Nanobody design against the periplasmic component of a mercuric transport protein

The site on this alphaproteobacterial protein, the periplasmic component of a mercuric transport system, posed a mixed chemical problem. One side was a helix bearing aromatic, aliphatic and small polar side chains. The other was a β-strand edge with exposed backbone and acidic residues. A binder had to cover the nonpolar patches while supplying partners for the polar groups among them.

Target sequence: MKSLLYATVSAIYLLAPGAVFAAEKTVRIEVTGLFCASCPYIAAKAITSVKSAKITDGFYDADRELAQFVVQFDDEVTTVQAIVQSPVEYGYPTTIVEQPPEKS

Starting nanobody sequence: QVQLQESGGGLVQAGDSLRLSCAASGRISSINYMGWFRQAPGKEREFVAASGGGTYLADSVKGRFTISRNNAKNTVYLQMNSLKPEDTAVYYCVALTMSPIGSTSVQRIRAYWGQGTQVTVSS

Predicted starting complex, target first:
Amino acid sequence: MKSLLYATVSAIYLLAPGAVFAAEKTVRIEVTGLFCASCPYIAAKAITSVKSAKITDGFYDADRELAQFVVQFDDEVTTVQAIVQSPVEYGYPTTIVEQPPEKS
Amino acid sequence: QVQLQESGGGLVQAGDSLRLSCAASGRISSINYMGWFRQAPGKEREFVAASGGGTYLADSVKGRFTISRNNAKNTVYLQMNSLKPEDTAVYYCVALTMSPIGSTSVQRIRAYWGQGTQVTVSS
Repeated sequence: MKSLLYATVSAIYLLAPGAVFAAEKTVRIEVTGLFCASCPYIAAKAITSVKSAKITDGFYDADRELAQFVVQFDDEVTTVQAIVQSPVEYGYPTTIVEQPPEKS
Repeated sequence: QVQLQESGGGLVQAGDSLRLSCAASGRISSINYMGWFRQAPGKEREFVAASGGGTYLADSVKGRFTISRNNAKNTVYLQMNSLKPEDTAVYYCVALTMSPIGSTSVQRIRAYWGQGTQVTVSS
């Protein structure tokens, strides 16, 4: 009896777009060369323009002219390399920081 | 935490104008950047315009759209002139906040998204 209800709910979920196997991934990146007041916004715009990418957290350190962004993305849609490259295309060097704590 | 509420969307004809508004509430003193993205059915999300440390416009809307901000109302506006059917999309407001953490030079960055407002441009 109860197993039929679970199967029905699961089937409905599986019909939804964005199959669960495209697990959301997270990467922390460091962006440097942010010497101007608008620079962190330009970097954020570049990152947010990458398919599926969303900034969920980060910081900006004006004295060191750098920012770090925590970026959530769908690894079936984009790659960490595309995310890292997005601020580089505006002249802001970008590297991957050590992986943040896993959520799964 | 910041809540964003878009308004001003609707159905218009090609060549018409429309003004979108995005009002921020909550911890609004830290908002440094507000802007707009849009997503048409079956297409990827696309940058439109932003205000914060400057004004930025996507190439596809330059000369037709302008962005302005009223800090007293914590509201950003997107003036959309000479609308075309390809401007049809859900328009999302985004706010980027920066607030101090622990030192005078380091600020936490957070991003907030509105629920979107539909713009439909008929030919």

All structures, and all gains, losses and ties reported here, were computational estimates rather than measurements. Residues are numbered sequentially along each chain, not by an antibody scheme.

In the starting model, the nanobody's CDR3 ran along the target strand, pairing backbone with target Gly58 and Tyr60. Residues from all the CDRs and the framework faced the helix, around target Tyr41, Ile42, Lys45 and Thr48. Each design was made from, and compared with, the best one so far, called the baseline. All mutations were in the binder.

Design 1. All told, the R108P and R110S variant was predicted to bind the target far more weakly. Both CDR3 arginines had formed salt bridges with target Asp57, and the variant gave no reliable bound structure. Losing the charge pairing may have been responsible, or proline may have distorted the backbone beside the strand pairing. The mutations were not separated, and neither was kept.

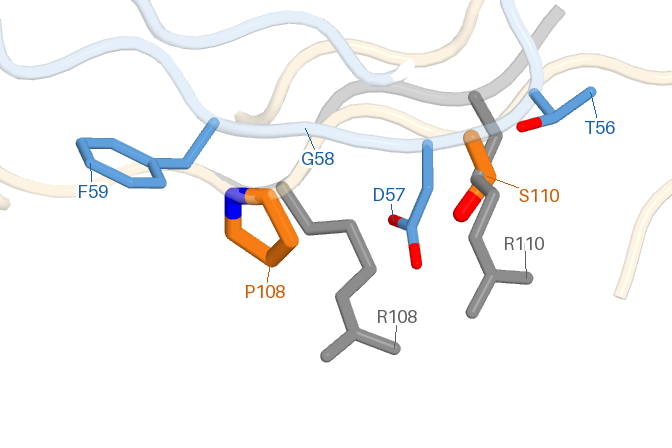
R108P and R110S near target Asp57 and Gly58, with old side chains in gray, new ones in orange and target residues in blue. These views use one predicted model apiece and draw its polar contacts as dashes; the text goes by what most predictions agree on, which may be fewer bonds.

Design 2. When introduced together, L96F and Q107Y improved predicted binding. In CDR3, Leu96 had rested against target Tyr41, and the larger phenylalanine reached Ala44 as well. Position 107 kept its backbone hydrogen bond with target Tyr60 and gained no contact. Fuller nonpolar coverage of the helix was the more visible explanation, although a contribution from Tyr107 could not be excluded. Both mutations entered the baseline.

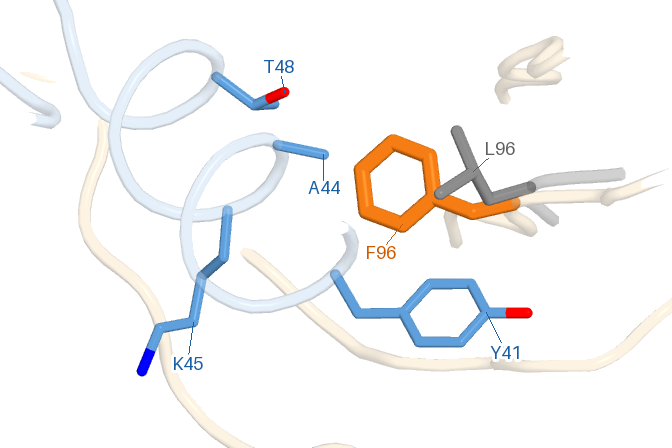
L96F beside target Tyr41, Ala44, Lys45 and Thr48.

Design 3. Predicted affinity following Y56F and S103D was about level with the baseline. In CDR2, Tyr56 had only grazed target Ser38, whereas phenylalanine lay against Lys45. Position 103 in CDR3 made no lasting contact as either serine or aspartate. Neither the hydroxyl nor the added charge seemed to matter much in this setting, and the baseline was unchanged.

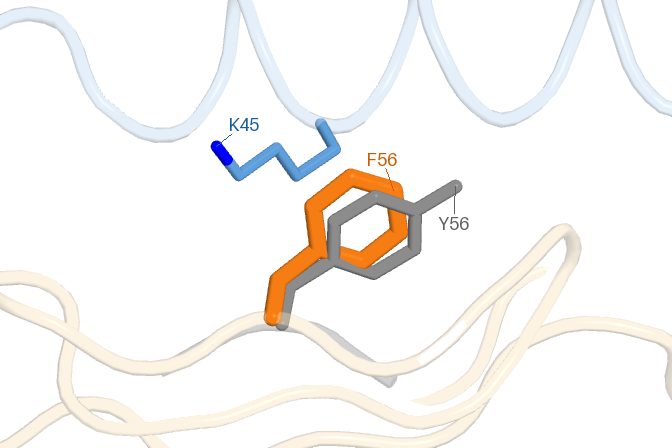
Y56F beside target Lys45, with the old binder laid onto the new pose.

Design 4. Predicted binding with Y107L and I109L worsened. Leu107 retained the backbone hydrogen bond with target Tyr60. Leu109, like the isoleucine before it, hydrogen-bonded to the backbone of target Gly58 and packed against Gly58, Phe59, Tyr60 and Phe69. The contacts therefore did not explain the loss. One possibility was that tyrosine and β-branched isoleucine, which both favor extended backbone, supported the pairing better than leucine. Both mutations were dropped.

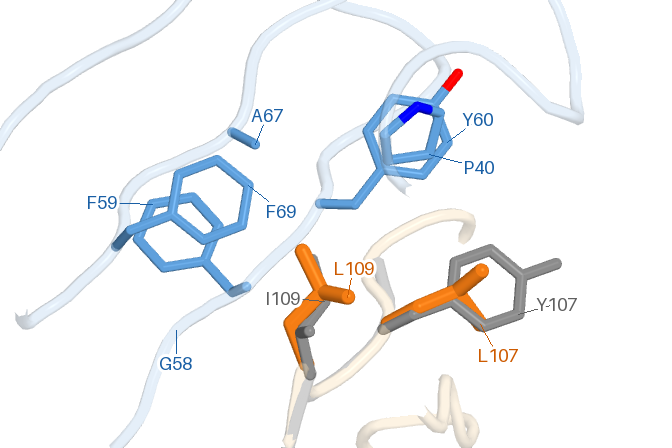
Y107L and I109L near target Gly58, Phe59, Tyr60 and Phe69.

Design 5. The S105P and I109L variant's predicted affinity decreased. In CDR3, proline kept the backbone hydrogen bond with target Ala62 and the packing on Asp63, but lacked the hydroxyl with which Ser105 had bonded to Asp63. Leu109 again had the same partners as isoleucine. Its presence in this design and the previous one cast suspicion on I109L, but it was never tested alone. The baseline stayed as it was.

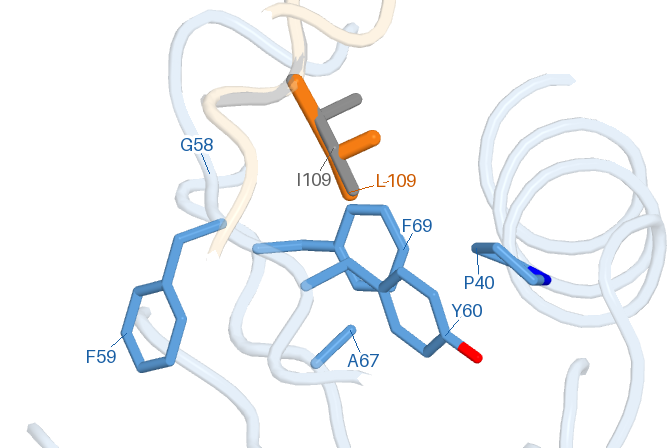
I109L among target Gly58, Phe59, Tyr60 and Phe69.

Design 6. G53S and G54N, when placed in the baseline, shifted predicted binding favorably by a large margin. The CDR2 glycines had made no persistent contact, while serine and asparagine each hydrogen-bonded to target Ser38. The surroundings also rearranged. Binder Tyr33 gained a hydrogen bond to Ser38, and binder Ala50 and Tyr56 settled against target Tyr41, while binder Asn32 and Met98 lost their contacts with that ring. Small polar side chains suit a hydroxyl partner, and replacing glycines may also have steadied the loop. Both mutations were carried forward.

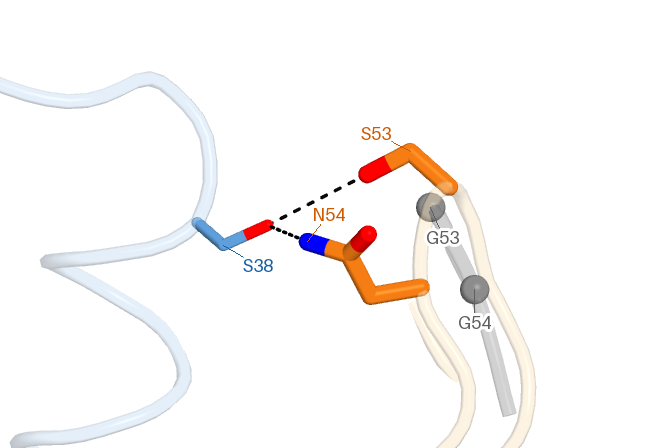
G53S and G54N beside target Ser38.

Design 7. All told, the F96W variant was predicted to bind more weakly. In the baseline, Phe96 now packed against target Pro40, Tyr41 and Ala44. Tryptophan kept Tyr41 but exchanged the others for Thr48, and binder Ala50 came away from Tyr41. The larger ring apparently could not sit where the phenyl ring had, so Phe96 was retained.

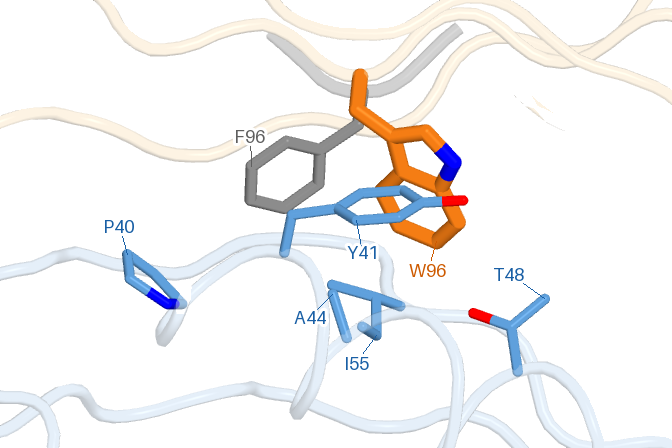
F96W near target Pro40, Tyr41, Ala44 and Thr48.

Design 8. When introduced into this binder, N54T severely impaired predicted binding. Asn54 had hydrogen-bonded to target Ser38, whereas threonine made no stable contact. The rearrangement seen in design 6 also reversed: binder Tyr33 lost Ser38, Ala50 and Tyr56 left target Tyr41, and Asn32 and Met98 returned to it. This single mutation suggested that the asparagine amide, which reaches farther than a threonine hydroxyl, held that whole arrangement in place. Asn54 stayed.

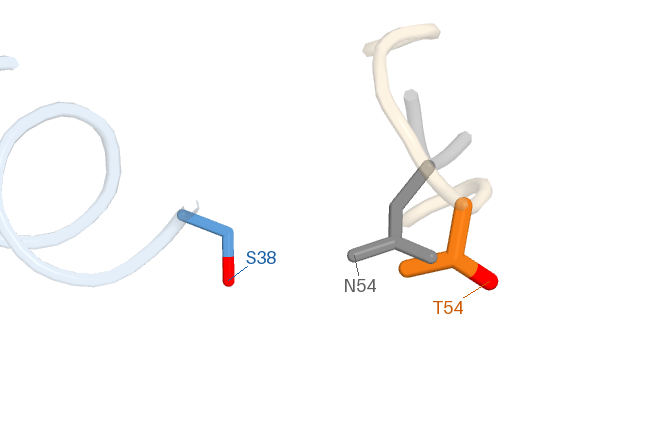
N54T beside target Ser38.

Design 9. Predicted affinity following F96H and Y107W fell far below the baseline. No dependable pose emerged to compare with the packing of Phe96 on the helix or the backbone bond from Tyr107 to target Tyr60. A polar imidazole could have been a poor match for target Pro40 and Ala44, but the bulky tryptophan might also have interfered. Neither mutation was kept.

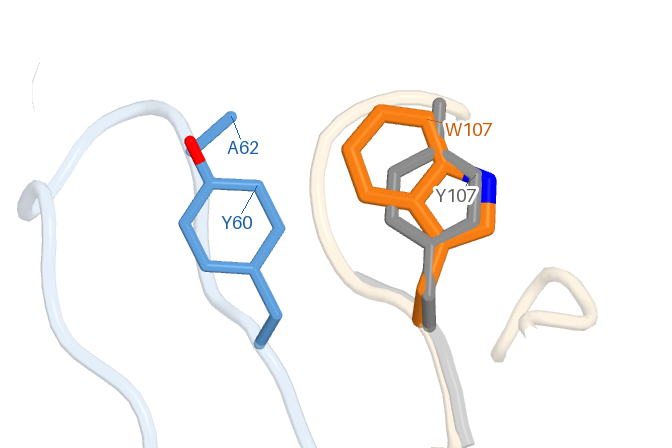
Y107W near target Tyr60 and Ala62.

Design 10. Predicted binding with F96I worsened sharply. Isoleucine touched only target Tyr41, giving up Pro40 and Ala44, and binder Arg110 lost its packing against target Asp57. Taken with the tryptophan result, this implied that hydrophobicity alone was insufficient and that the size and flat shape of phenylalanine mattered. The mutation was discarded.

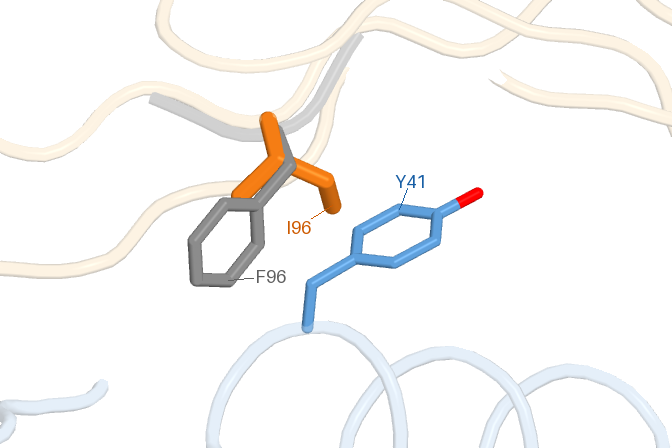
F96I beside target Tyr41, with the old binder laid onto the new pose.

Design 11. The Y33F and Y56F variant's predicted affinity decreased greatly. In CDR1, Phe33 still packed on target Tyr41 but could not make the tyrosine's hydrogen bond to Ser38. Phe56 kept target Ile42 and lost Tyr41. Binder Asn54 also let go of Ser38, while Val106 and Arg110 lost packing on target Phe59 and Asp57, respectively. The missing Tyr33 hydroxyl was a plausible cause. However, Y56F had been tolerated only before CDR2 rearranged, so it could have contributed here. Both tyrosines were retained.

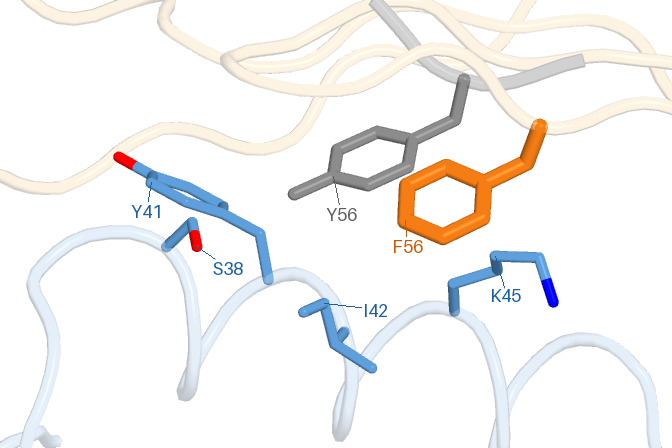
Y56F near target Ser38, Tyr41, Ile42 and Lys45.

Design 12. V106L and R108T, when placed in the baseline, left predicted binding about where it was. In CDR3, Val106 had packed on target Phe59 and Asp61, and leucine kept only Asp61. Thr108 gave up the salt bridge with target Asp57 and merely brushed the strand, while binder Arg45 gained packing on target Lys54. The Arg108 salt bridge thus appeared dispensable, making its loss alone an unlikely explanation for design 1. The variant was not adopted.

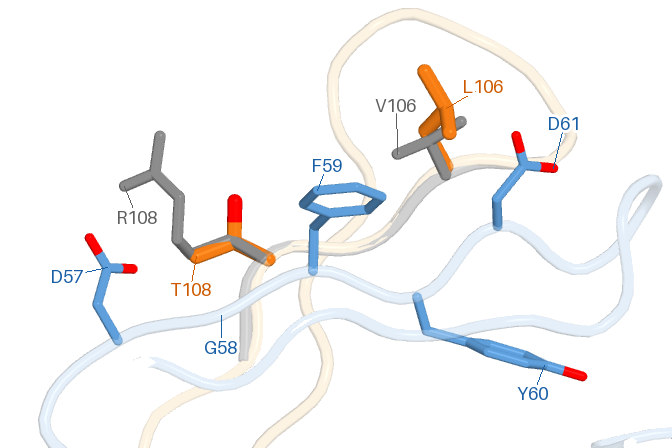
V106L and R108T along the target strand from Asp57 to Asp61.

Design 13. All told, the Y33S and F96Y variant was predicted to bind far more weakly. Ser33 still touched target Tyr41 but lost the hydrogen bond to Ser38, as did binder Asn54. Tyr96 kept target Tyr41 and Ala44, left Pro40, and both packed on and hydrogen-bonded to Thr48. Binder Trp113 lost Thr48, and Tyr56 gained target Lys45. As in design 11, replacing Tyr33 coincided with a weakened network around Ser38, though the shifted ring at position 96 may have shared the blame. Neither mutation was kept.

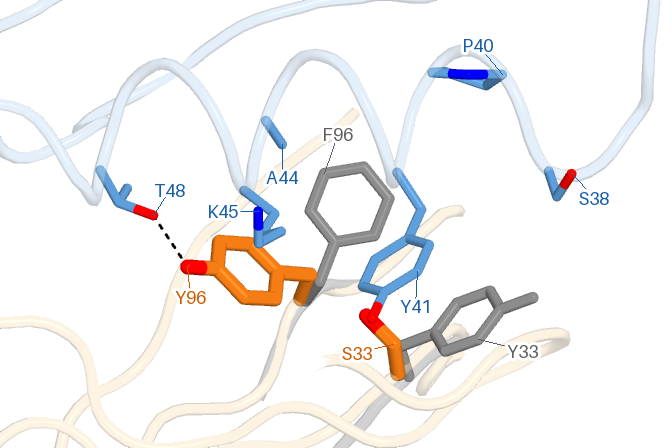
Y33S and F96Y along the target helix, including Ser38, Pro40, Tyr41, Ala44 and Thr48.

Design 14. When introduced together, I109P and R110F drastically impaired predicted binding. The variant could not be placed on the target with confidence. Proline has no backbone NH and fits poorly in a paired strand, so it may have broken the bond that Ile109 made with target Gly58. Phenylalanine, for its part, could not replace the Arg110 salt bridge to target Asp57. Either might have sufficed, and both were dropped.

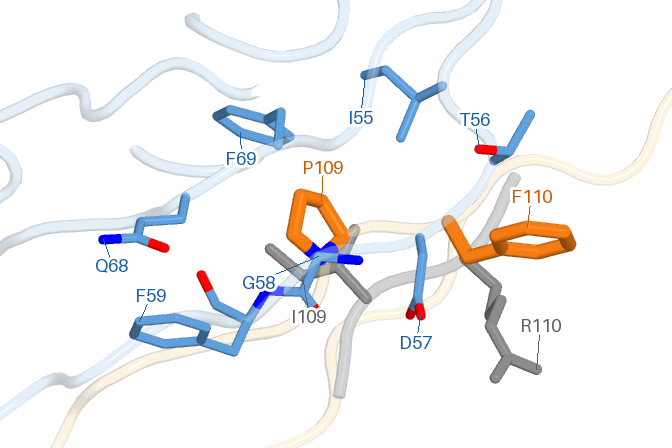
I109P and R110F near target Asp57, Gly58, Phe59 and Phe69, with the variant laid onto the earlier design's pose.

Design 15. Predicted affinity following A111L increased relative to the baseline. Ala111 in CDR3 had scarcely reached target Ile55, whereas leucine packed against it. Binder Arg110 lost its packing on target Asp57 but kept the salt bridge. The longer aliphatic side chain probably buried nonpolar surface that alanine had left uncovered. A111L joined the baseline.

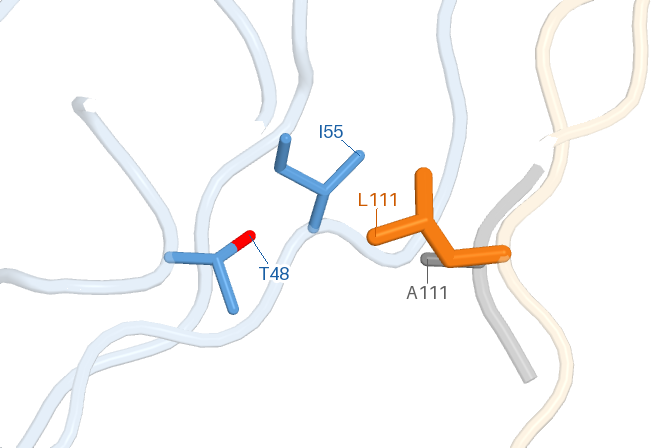
A111L near target Ile55 and Thr48.

Design 16. Predicted binding with S53T and S105T held roughly steady. Thr53 lost the serine's hydrogen bond to target Ser38 and made only glancing contact. Thr105 lost the hydrogen bond to target Asp63 but kept the packing there and the backbone bond with Ala62. These side-chain bonds seemed less important than that of Asn54, which also made the lost hydroxyl a doubtful explanation for design 5. The baseline was retained.

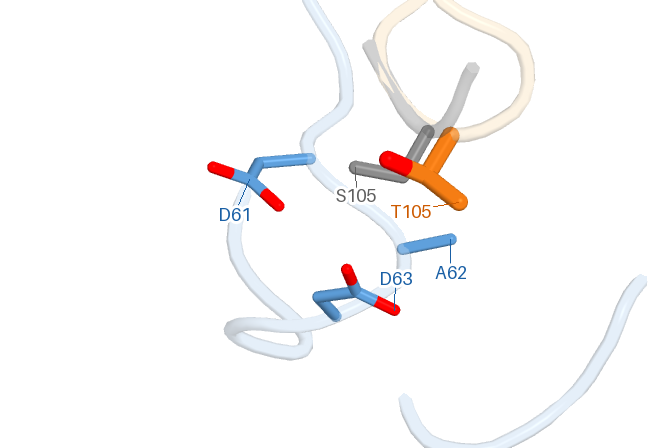
S105T beside target Asp61, Ala62 and Asp63.

The best binder overall was design 15, which carried G53S, G54N, L96F, Q107Y and A111L. It was predicted to bind far better than the starting nanobody, with a confidently modelled interface.

Final sequence: QVQLQESGGGLVQAGDSLRLSCAASGRISSINYMGWFRQAPGKEREFVAASGSNTYLADSVKGRFTISRNNAKNTVYLQMNSLKPEDTAVYYCVAFTMSPIGSTSVYRIRLYWGQGTQVTVSS

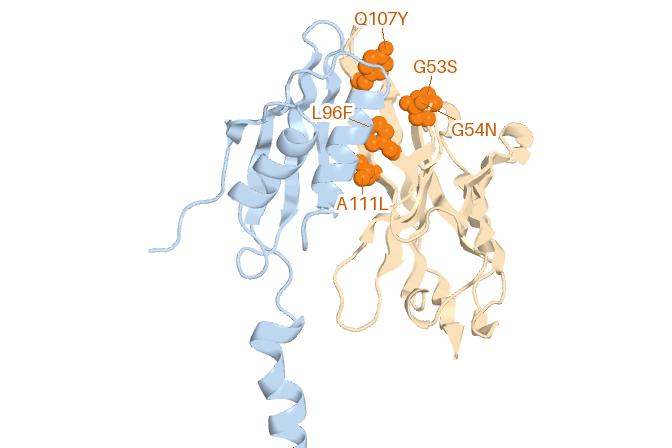
The final complex, with the target in pale blue, the binder in pale orange and the side chains that differ from the start as orange spheres.

On the helix, the predictions favored a polar network around target Ser38 next to well-fitted nonpolar packing. Binder Asn54 had the clearest support in that network, with Tyr33 a likely partner and Ser53 more tolerant of change. Phenylalanine at binder position 96 best covered target Pro40, Tyr41 and Ala44, while larger tryptophan and branched isoleucine both fared worse. Framework Phe37, Arg45, Phe47 and Trp113 contacted the region around target Lys45 and Thr48, but were never varied.

Along the strand, the predictions favored a CDR3 that paired backbone with target Gly58, Tyr60 and Ala62, with Ile109 packed toward Phe69 and leucine at position 111 covering Ile55. Tyr107 and the Arg110 salt bridge to target Asp57 were worth preserving, though neither was tested alone. Binder positions 103, 106 and 108, and threonine at 105, appeared to leave room for variation. Shortening Asn54 to threonine was best avoided. On the less certain evidence of paired mutations, so were removing the Tyr33 hydroxyl, swapping Ile109 for leucine and placing proline in the strand-pairing stretch.